Biochemist: Our target is a DUF2325 domain-containing protein from Blautia. The site mixes greasy side chains and exposed backbone with charges of both signs. How does a nanobody cover the first two without mismatching the charges?

Target: MSIVIIIGGNERMVTRYENLCENYGCKAKVFVKEHGSIKKKMGCPDLLLMFTNTVSHKMVMNASQEAKRNKIPIVRIHRASTAALQSVLEDIKGGVIHA

Starting nanobody: EVQLVESGGGLVQPGGSLRLSCAASGRSISSYTMAWFRQAPGQEREFVAGIFANGRLTLYADSVRGRFTNSRDNSKNTLYLQMNSLRAEDTAVYYCAADDSIDFVNDLATGEFDYWGQGTLVTVSS

Predicted complex (target, then binder):
């Protein structure tokens, strides 16, 4: 099972994000807002997903710095929608990237 | 600074297999996002496969997914591309590339890689 960190999004949608990831065999850890040390809670995920339209500059910098330190790849998702998340998960689980 | 040397190219029949190697020296490949690109005569260079520095995420161009396998051996400091079910359209010079600042998946196929090998020719012809 893959472990995915999600940064941003809507707090009301956290369970939907988690359920969608589970449908693709992924366990999600969702951080909508900075509420403590994301560094300590991040663990060793396979991937970090960032909803760029919902994150502050500070959240982007902090999450990116931690991912870079641990060599964790980051996916930028423009809109915090379940459709956008599903499309990314399909591509990742399919092992494909569209240029 | 890393130096990359590809090998394993050659002539193969359609449906055949080849394994390309990209030997790295100077620095450990575990520090780099690495990728294979290819360029056929008269065509632009295109992304084939990439692997991020943590080794846990490998992604492919749609045209090769399911036929090619990208992998690495950190102990030999070498990246491999196993190419199966080869087709005439796979004929190209294959390049290994590395970069230590590409962390975004969105940039894997379109990113500017700092380090490149000289290439190895793969010809798929009956």
């Amino acid at each position: 099972m893959s472990i995915v960190i999600i940064i941003g999004g809507n707090e009301r949608m956290v369970t939907r994000y988690e359920n969608l990831c589970e449908n693709y065999g992924c366990k999600a850890k969702v951080f909508v807002k900075e509420h403590g040390s994301i560094k300590k809670k991040m663990g060793c995920p396979d991937l970090l997903l960032m909803f760029t339209n919902t994150v502050s500059h500070k959240m982007v910098m902090n999450a990116s710095q931690e991912a870079k330190r641990n060599k964790i790849p980051i996916v930028r998702i423009h809109r915090a929608s379940t459709a956008a998340l599903q499309s990314v998960l399909e591509d990742i689980k399919g092992g494909v990237i569209h240029a | 600074e890393v130096q990359l040397v590809e090998s394993g190219g050659g002539l193969v029949q359609p449906g055949g297999s080849l394994r390309l190697s990209c030997a790295a020296s100077g620095r450990s490949i575990s520090s780099y996002t690495m990728a294979w690109f290819r360029q056929a005569p008269g065509q632009e260079r295109e992304f084939v496969a990439g692997i991020f520095a943590n080794g846990r995420l490998t992604l492919y161009a749609d045209s090769v997914r399911g036929r090619f396998t990208n992998s690495r051996d950190n102990s030999k400091n070498t990246l491999y591309l196993q190419m199966n079910s080869l087709r005439a359209e796979d004929t190209a010079v294959y390049y290994c590339a590395a970069d230590d600042s590409i962390d975004f998946v969105n940039d894997l196929a379109t990113g500017e890689f700092d380090y490149w090998g000289q290439g190895t020719l793969v010809t798929v012809s009956s």

Structural biologist: It starts with CDR3 paired along a target strand at Ile74, while CDR2 and framework cover the neighboring loops. Numbering is sequential along each chain, not an antibody scheme. Every structure and change in binding here is computed, not measured.

Biochemist: The first variant has S31I in CDR1, with D107N and L108K in CDR3. Ser31 grazes target Lys71, Asp107 pairs with target Arg76, and Leu108 rests on target Ile97. Should it bind worse than the start?

Structural biologist: Yes, far worse in the prediction, with no reliable pose. Putting a charge against isoleucine may hurt, but the edits can't be separated.

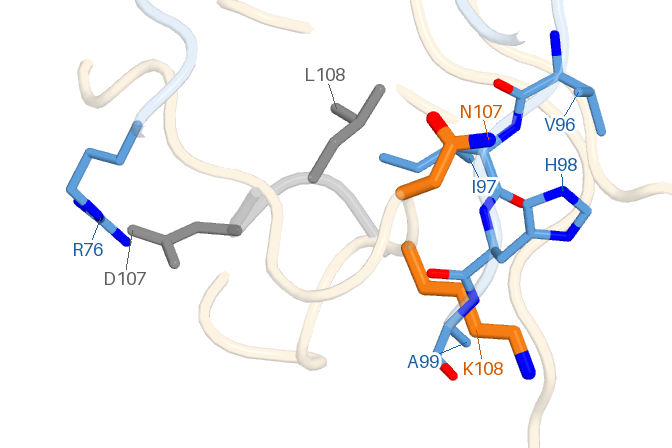
D107N and L108K on the earlier pose near target Arg76 and Ile97, with old side chains gray, new ones orange and target residues blue. Only one of the repeated predictions is pictured each time, with dashes for its possible hydrogen bonds; the text counts only contacts that most of the models share.

Biochemist: Take S28T, A53M and V105T. Ser28 has no lasting contact, Ala53 meets target Lys71, and Val105 packs against target Ile74 and Val75, pairing backbones with Ile74. Is binding increased, decreased or unchanged?

Structural biologist: Predicted binding is greatly decreased. The pose is uncertain, and this variant alone singles out no cause.

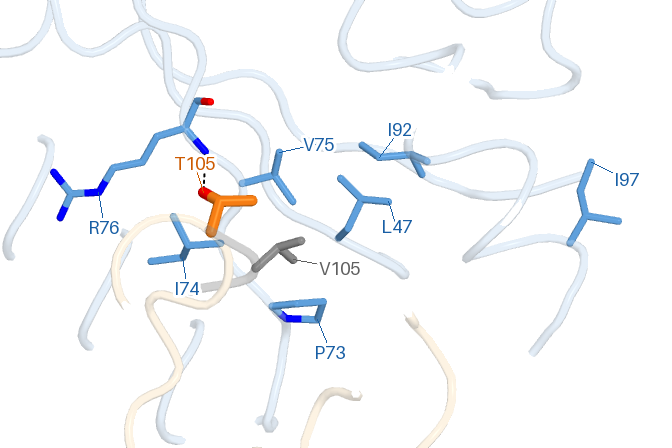
V105T near target Ile74 and Val75.

Biochemist: CDR3's Ile102 has no steady target contact. Does I102S gain or lose affinity?

Structural biologist: It loses much of its predicted affinity and has no dependable pose. Contacts don't explain that; perhaps isoleucine supports the loop's shape.

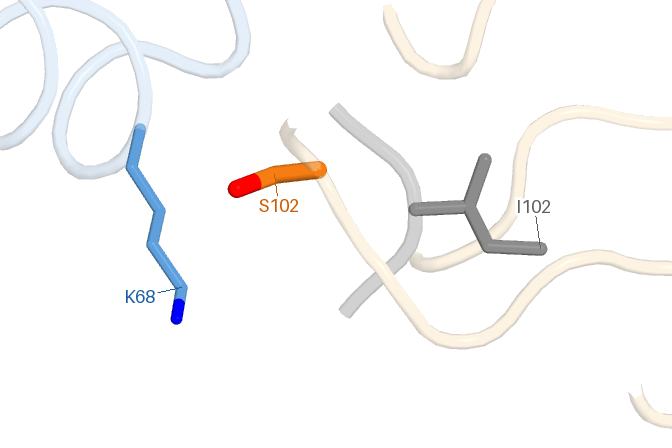
I102S near target Lys68.

Biochemist: Now V105T alone, changing the valine against target Ile74 and Val75. Up, down or flat?

Structural biologist: Far down, by prediction, without a credible pose. Threonine keeps valine's shape but swaps a methyl for a hydroxyl, which is probably costly to bury here. That could suffice to explain the earlier triple.

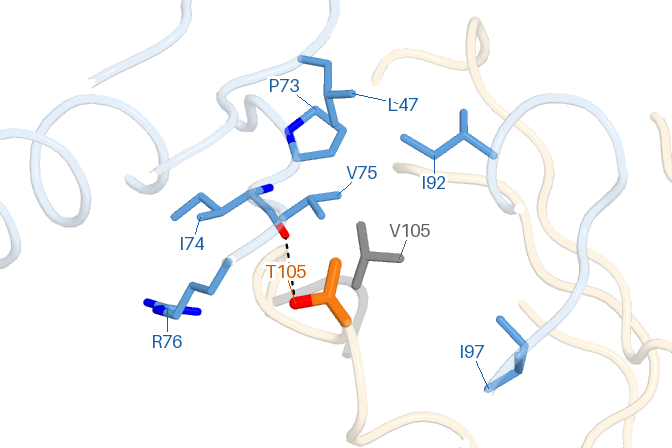
V105T among target Leu47, Ile74, Val75 and Ile92.

Biochemist: D107E lengthens the acid paired with target Arg76. Does it leave binding unchanged?

Structural biologist: No, predicted binding goes up, making this the best design so far. Yet Glu107 holds no steady contact, Asn54 and Asn106 lose hydrogen bonds, and Val105 loses packing on target Ile74. The contacts don't account for the gain.

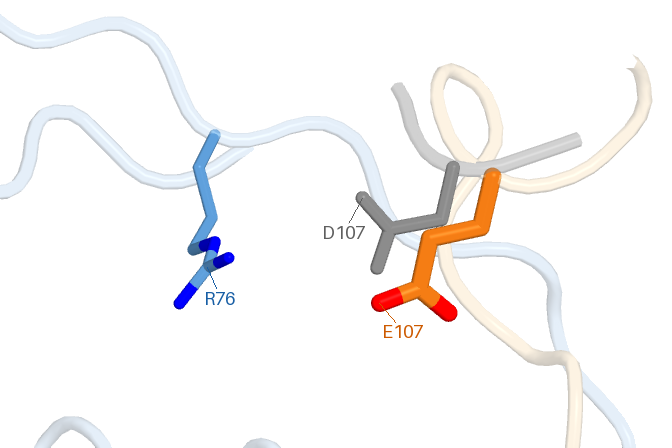
D107E beside target Arg76.

Biochemist: Keeping Glu107, add T58L, D103K and N106Y. Thr58 and Asn106 brush target Gly95 and Ile97, respectively; Asp103 meets target Lys68 and the Ile74 backbone. How does it bind?

Structural biologist: About the same in the model, so we leave these edits out. Leu58 and Lys103 keep the old contacts, while Tyr106 reaches target Val75 and Ile97 and hydrogen-bonds to Asp91. That might offset placing lysine beside lysine.

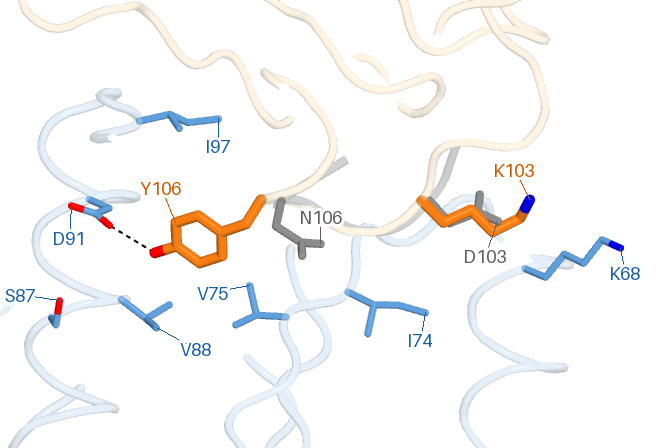
D103K and N106Y near target Lys68, Val75, Asp91 and Ile97.

Biochemist: CDR2's Asn54 lightly touches target Pro45, Asp46 and Lys71 through Pro73. Should N54A bind worse?

Structural biologist: Yes, it is predicted to bind worse. Alanine makes no steady contact, though Arg56 and Leu57 gain packing. The amide probably offers useful hydrogen bonding between these target loops.

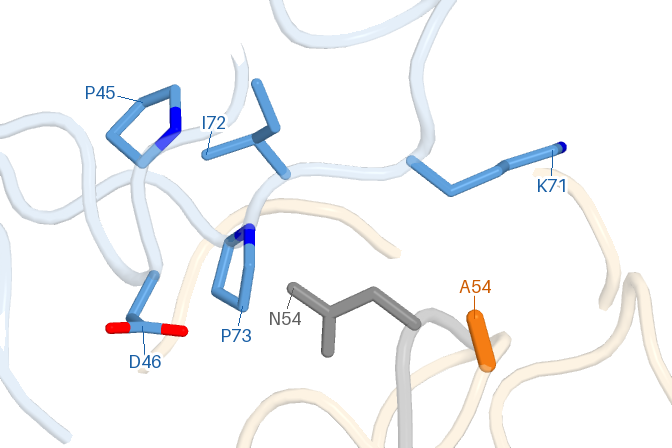
N54A near target Asp46, Lys71 and Pro73.

Biochemist: Classify S31T, I102T and V105Q together. Ser31 skims target Lys71, Ile102 has no regular partner, and Val105 meets target Val75 and the Ile74 backbone.

Structural biologist: Predicted binding is sharply decreased, with no trustworthy pose. Polar replacements at 102 and 105 echo the single edits, so either could be responsible.

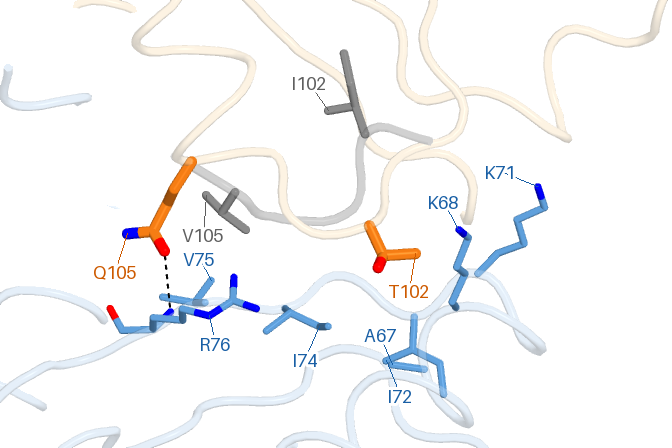
V105Q and I102T near target Lys68, Ile74 and Val75.

Biochemist: What about A53M, L59W and S101G? Ala53 contacts target Lys71, Leu59 lies on target Gly95 and Ile97, and Ser101 grazes target Lys68. Is affinity gained or lost?

Structural biologist: The model has it largely lost, and the pose unresolved. Tryptophan or methionine may crowd the interface, or glycine may loosen CDR3.

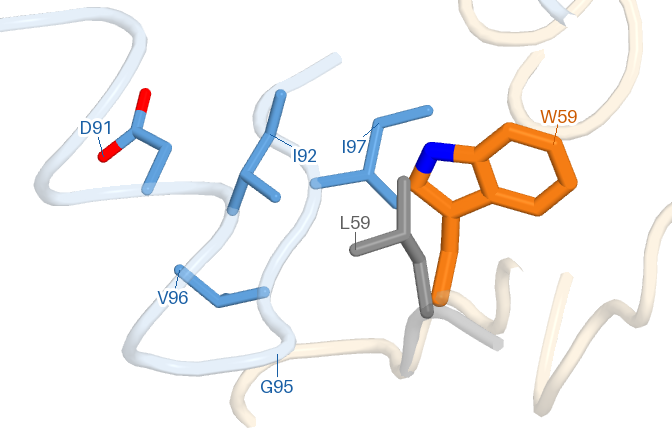
L59W on the earlier pose near target Gly95 and Ile97.

Biochemist: N106D changes an asparagine that only brushes target Ile97. Up, down or flat?

Structural biologist: Up in the prediction, giving a new best design so far. Asp106 and Glu107 both form salt bridges with target Arg76, so charge complementarity is the likely reason. Asn54 also hydrogen-bonds to target Asp46's backbone, and Val105 regains its Ile74 packing.

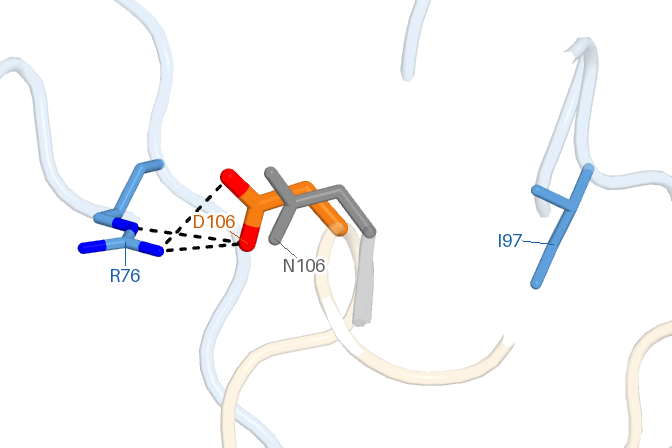
N106D near target Arg76 and Ile97.

Biochemist: From there, try F52L, D103R and D106L. Phe52 covers target Pro73, Asp103 pairs with target Lys68 and the Ile74 backbone, and Asp106 with target Arg76. Is binding unchanged?

Structural biologist: No, computed binding falls steeply, leaving no clear pose. Removing two salt-bridging acids and an aromatic ring gives several plausible causes.

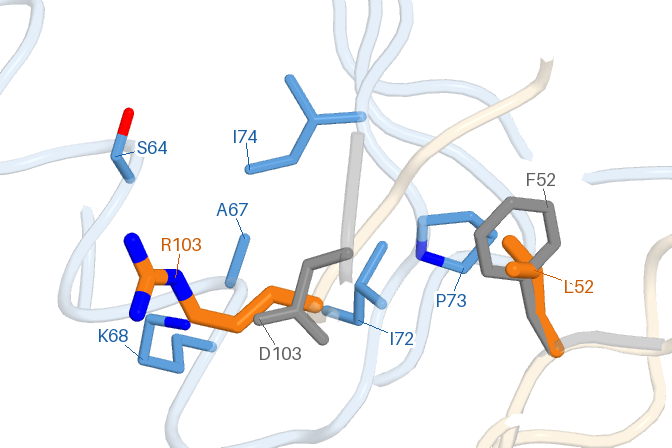
D103R and F52L on the earlier pose near target Lys68 and Pro73.

Biochemist: Consider D103F, V105W and T110R. Asp103 pairs with target Lys68, Val105 packs against target Ile74 and Val75, and Thr110 has no stable contact. How does it bind?

Structural biologist: Far more weakly, according to the model. Both aromatics keep their backbone bonds, and Trp105 reaches target Leu47, Ile92 and Ile97. But Glu107 loses its salt bridge, Asp62 leaves target Val96, and Arg110 finds no partner. The bulk may strain the fit.

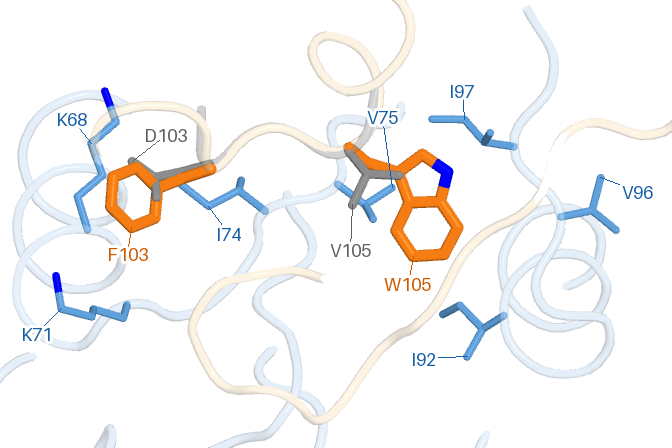
V105W and D103F near target Lys68, Ile74, Val75 and Ile92.

Biochemist: Next come D100T, S101R and F104I. Asp100 and Ser101 graze target Lys71 and Lys68, respectively; Phe104 lies against target Ile74 and Arg76. Should binding be worse?

Structural biologist: Yes, it is expected to be worse. The replacements keep similar contacts, but Asp106 loses its salt bridge, Asn54 its hydrogen bond and Leu108 its packing. A more positive loop may suit these basic neighbors poorly, or the ring may be missed.

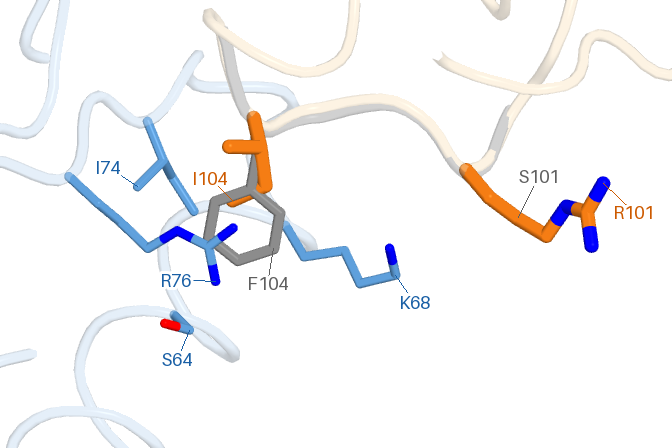
F104I and S101R near target Lys68, Ile74 and Arg76.

Biochemist: Classify N54G, R56K and L59G, all in CDR2. Asn54 and Arg56 bond to target Asp46, and Leu59 covers target Gly95 and Ile97.

Structural biologist: Predicted binding is heavily decreased, with no convincing pose. Two glycines remove side chains and add flexibility, probably too much for this loop, though lysine could contribute.

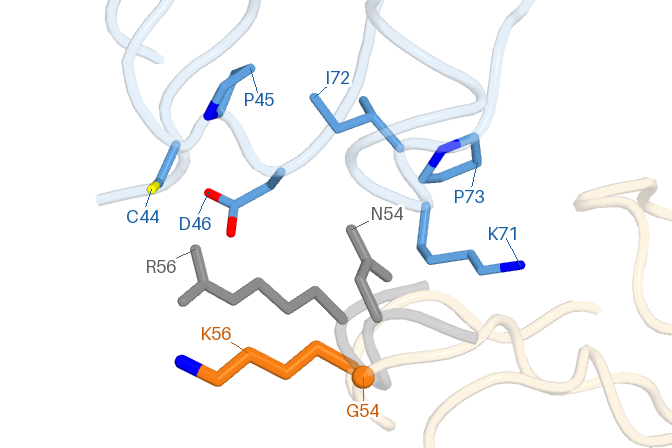
R56K and N54G on the earlier pose near target Asp46 and Lys71.

Biochemist: Take A53G, D100E and D103V. Ala53 packs against target Lys71, Asp100 grazes it, and Asp103 pairs with target Lys68 and the Ile74 backbone. Is affinity gained or lost?

Structural biologist: Predicted affinity is gained, so this becomes the best design so far. Val103 keeps the backbone bond and packs against target Lys68, Lys71, Ile72 and Ile74. Gly53 hardly touches Lys71, but the backbones of Glu100 and Asn54 hydrogen-bond to it. The closer fit may outweigh the lost salt bridge, though no edit gets sole credit.

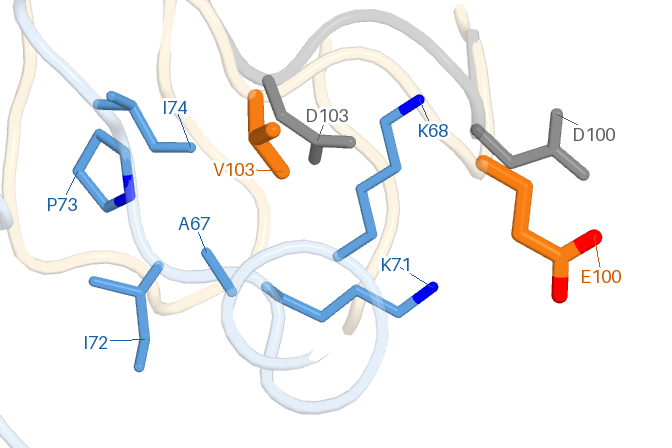
D103V and D100E near target Lys68, Lys71, Ile72 and Ile74.

Biochemist: With those kept, Asn54 bonds to the backbones of target Asp46 and Lys71. Is N54D up, down or flat?

Structural biologist: Far down in the calculation. The pose shifts, Asp54 has no steady contact, and Val103 leaves target Lys71. Like alanine, aspartate lacks the amide donor, and it probably also repels Asp46.

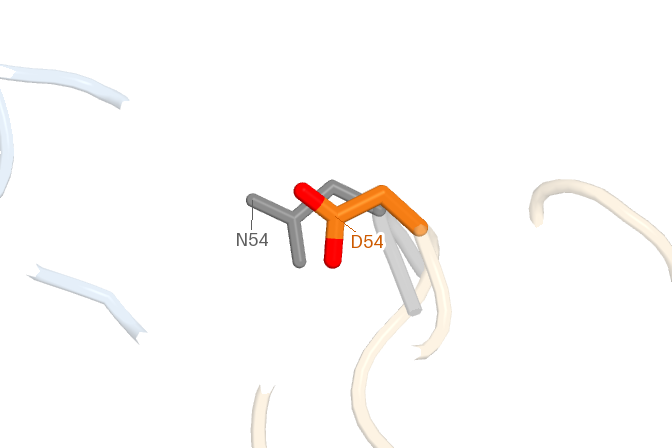
N54D, with the old binder laid onto the new pose and no target residue close enough to draw.

Biochemist: V103I enlarges the valine against target Lys68, Lys71, Ile72 and Ile74. Is binding unchanged?

Structural biologist: Yes, predicted binding is about the same, so valine stays. Isoleucine keeps target Lys68 and Ile74 but trades Lys71 and Ile72 for Ala67, apparently an even exchange.

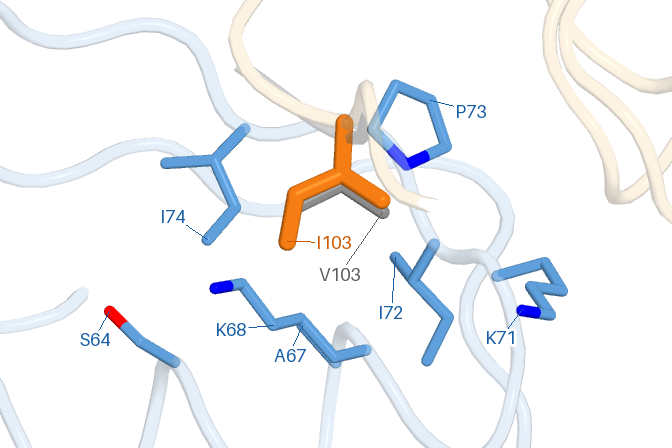
V103I near target Ala67, Lys68 and Ile74.

Biochemist: Which design is best overall?

Structural biologist: The one with A53G, D100E, D103V, N106D and D107E. It is predicted to bind far better than the start, with a confidently modelled interface.

Final nanobody: EVQLVESGGGLVQPGGSLRLSCAASGRSISSYTMAWFRQAPGQEREFVAGIFGNGRLTLYADSVRGRFTNSRDNSKNTLYLQMNSLRAEDTAVYYCAADESIVFVDELATGEFDYWGQGTLVTVSS

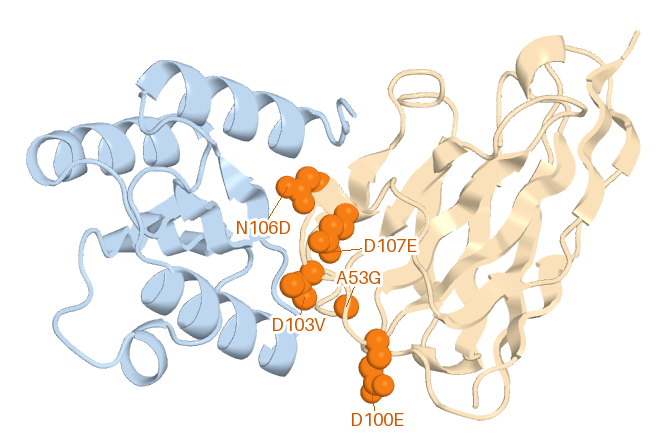
The final complex, with the target pale blue, the binder pale orange and side chains differing from the start as orange spheres.

Biochemist: So what does this target want?

Structural biologist: The predictions favor a CDR3 whose positions 103 and 105 pair backbones with target Ile74, with valine or isoleucine at 103 and valine at 105. They favor acids at 106 and 107 facing target Arg76, isoleucine at 102, and an amide at 54 between target Asp46 and Lys71.

Less directly tested, the binder's Phe52 and Leu57 cover target Pro73, Arg56 pairs with target Asp46, and Phe104 lies on target Ile74 and Arg76. Phe47, Leu59 and Leu108 surround target Ile97, where Tyr60 adds backbone bonding.

The predictions argue against polar residues at 102 or 105, alanine or an acid at 54 and, less certainly, extra bulk at 59 or 105.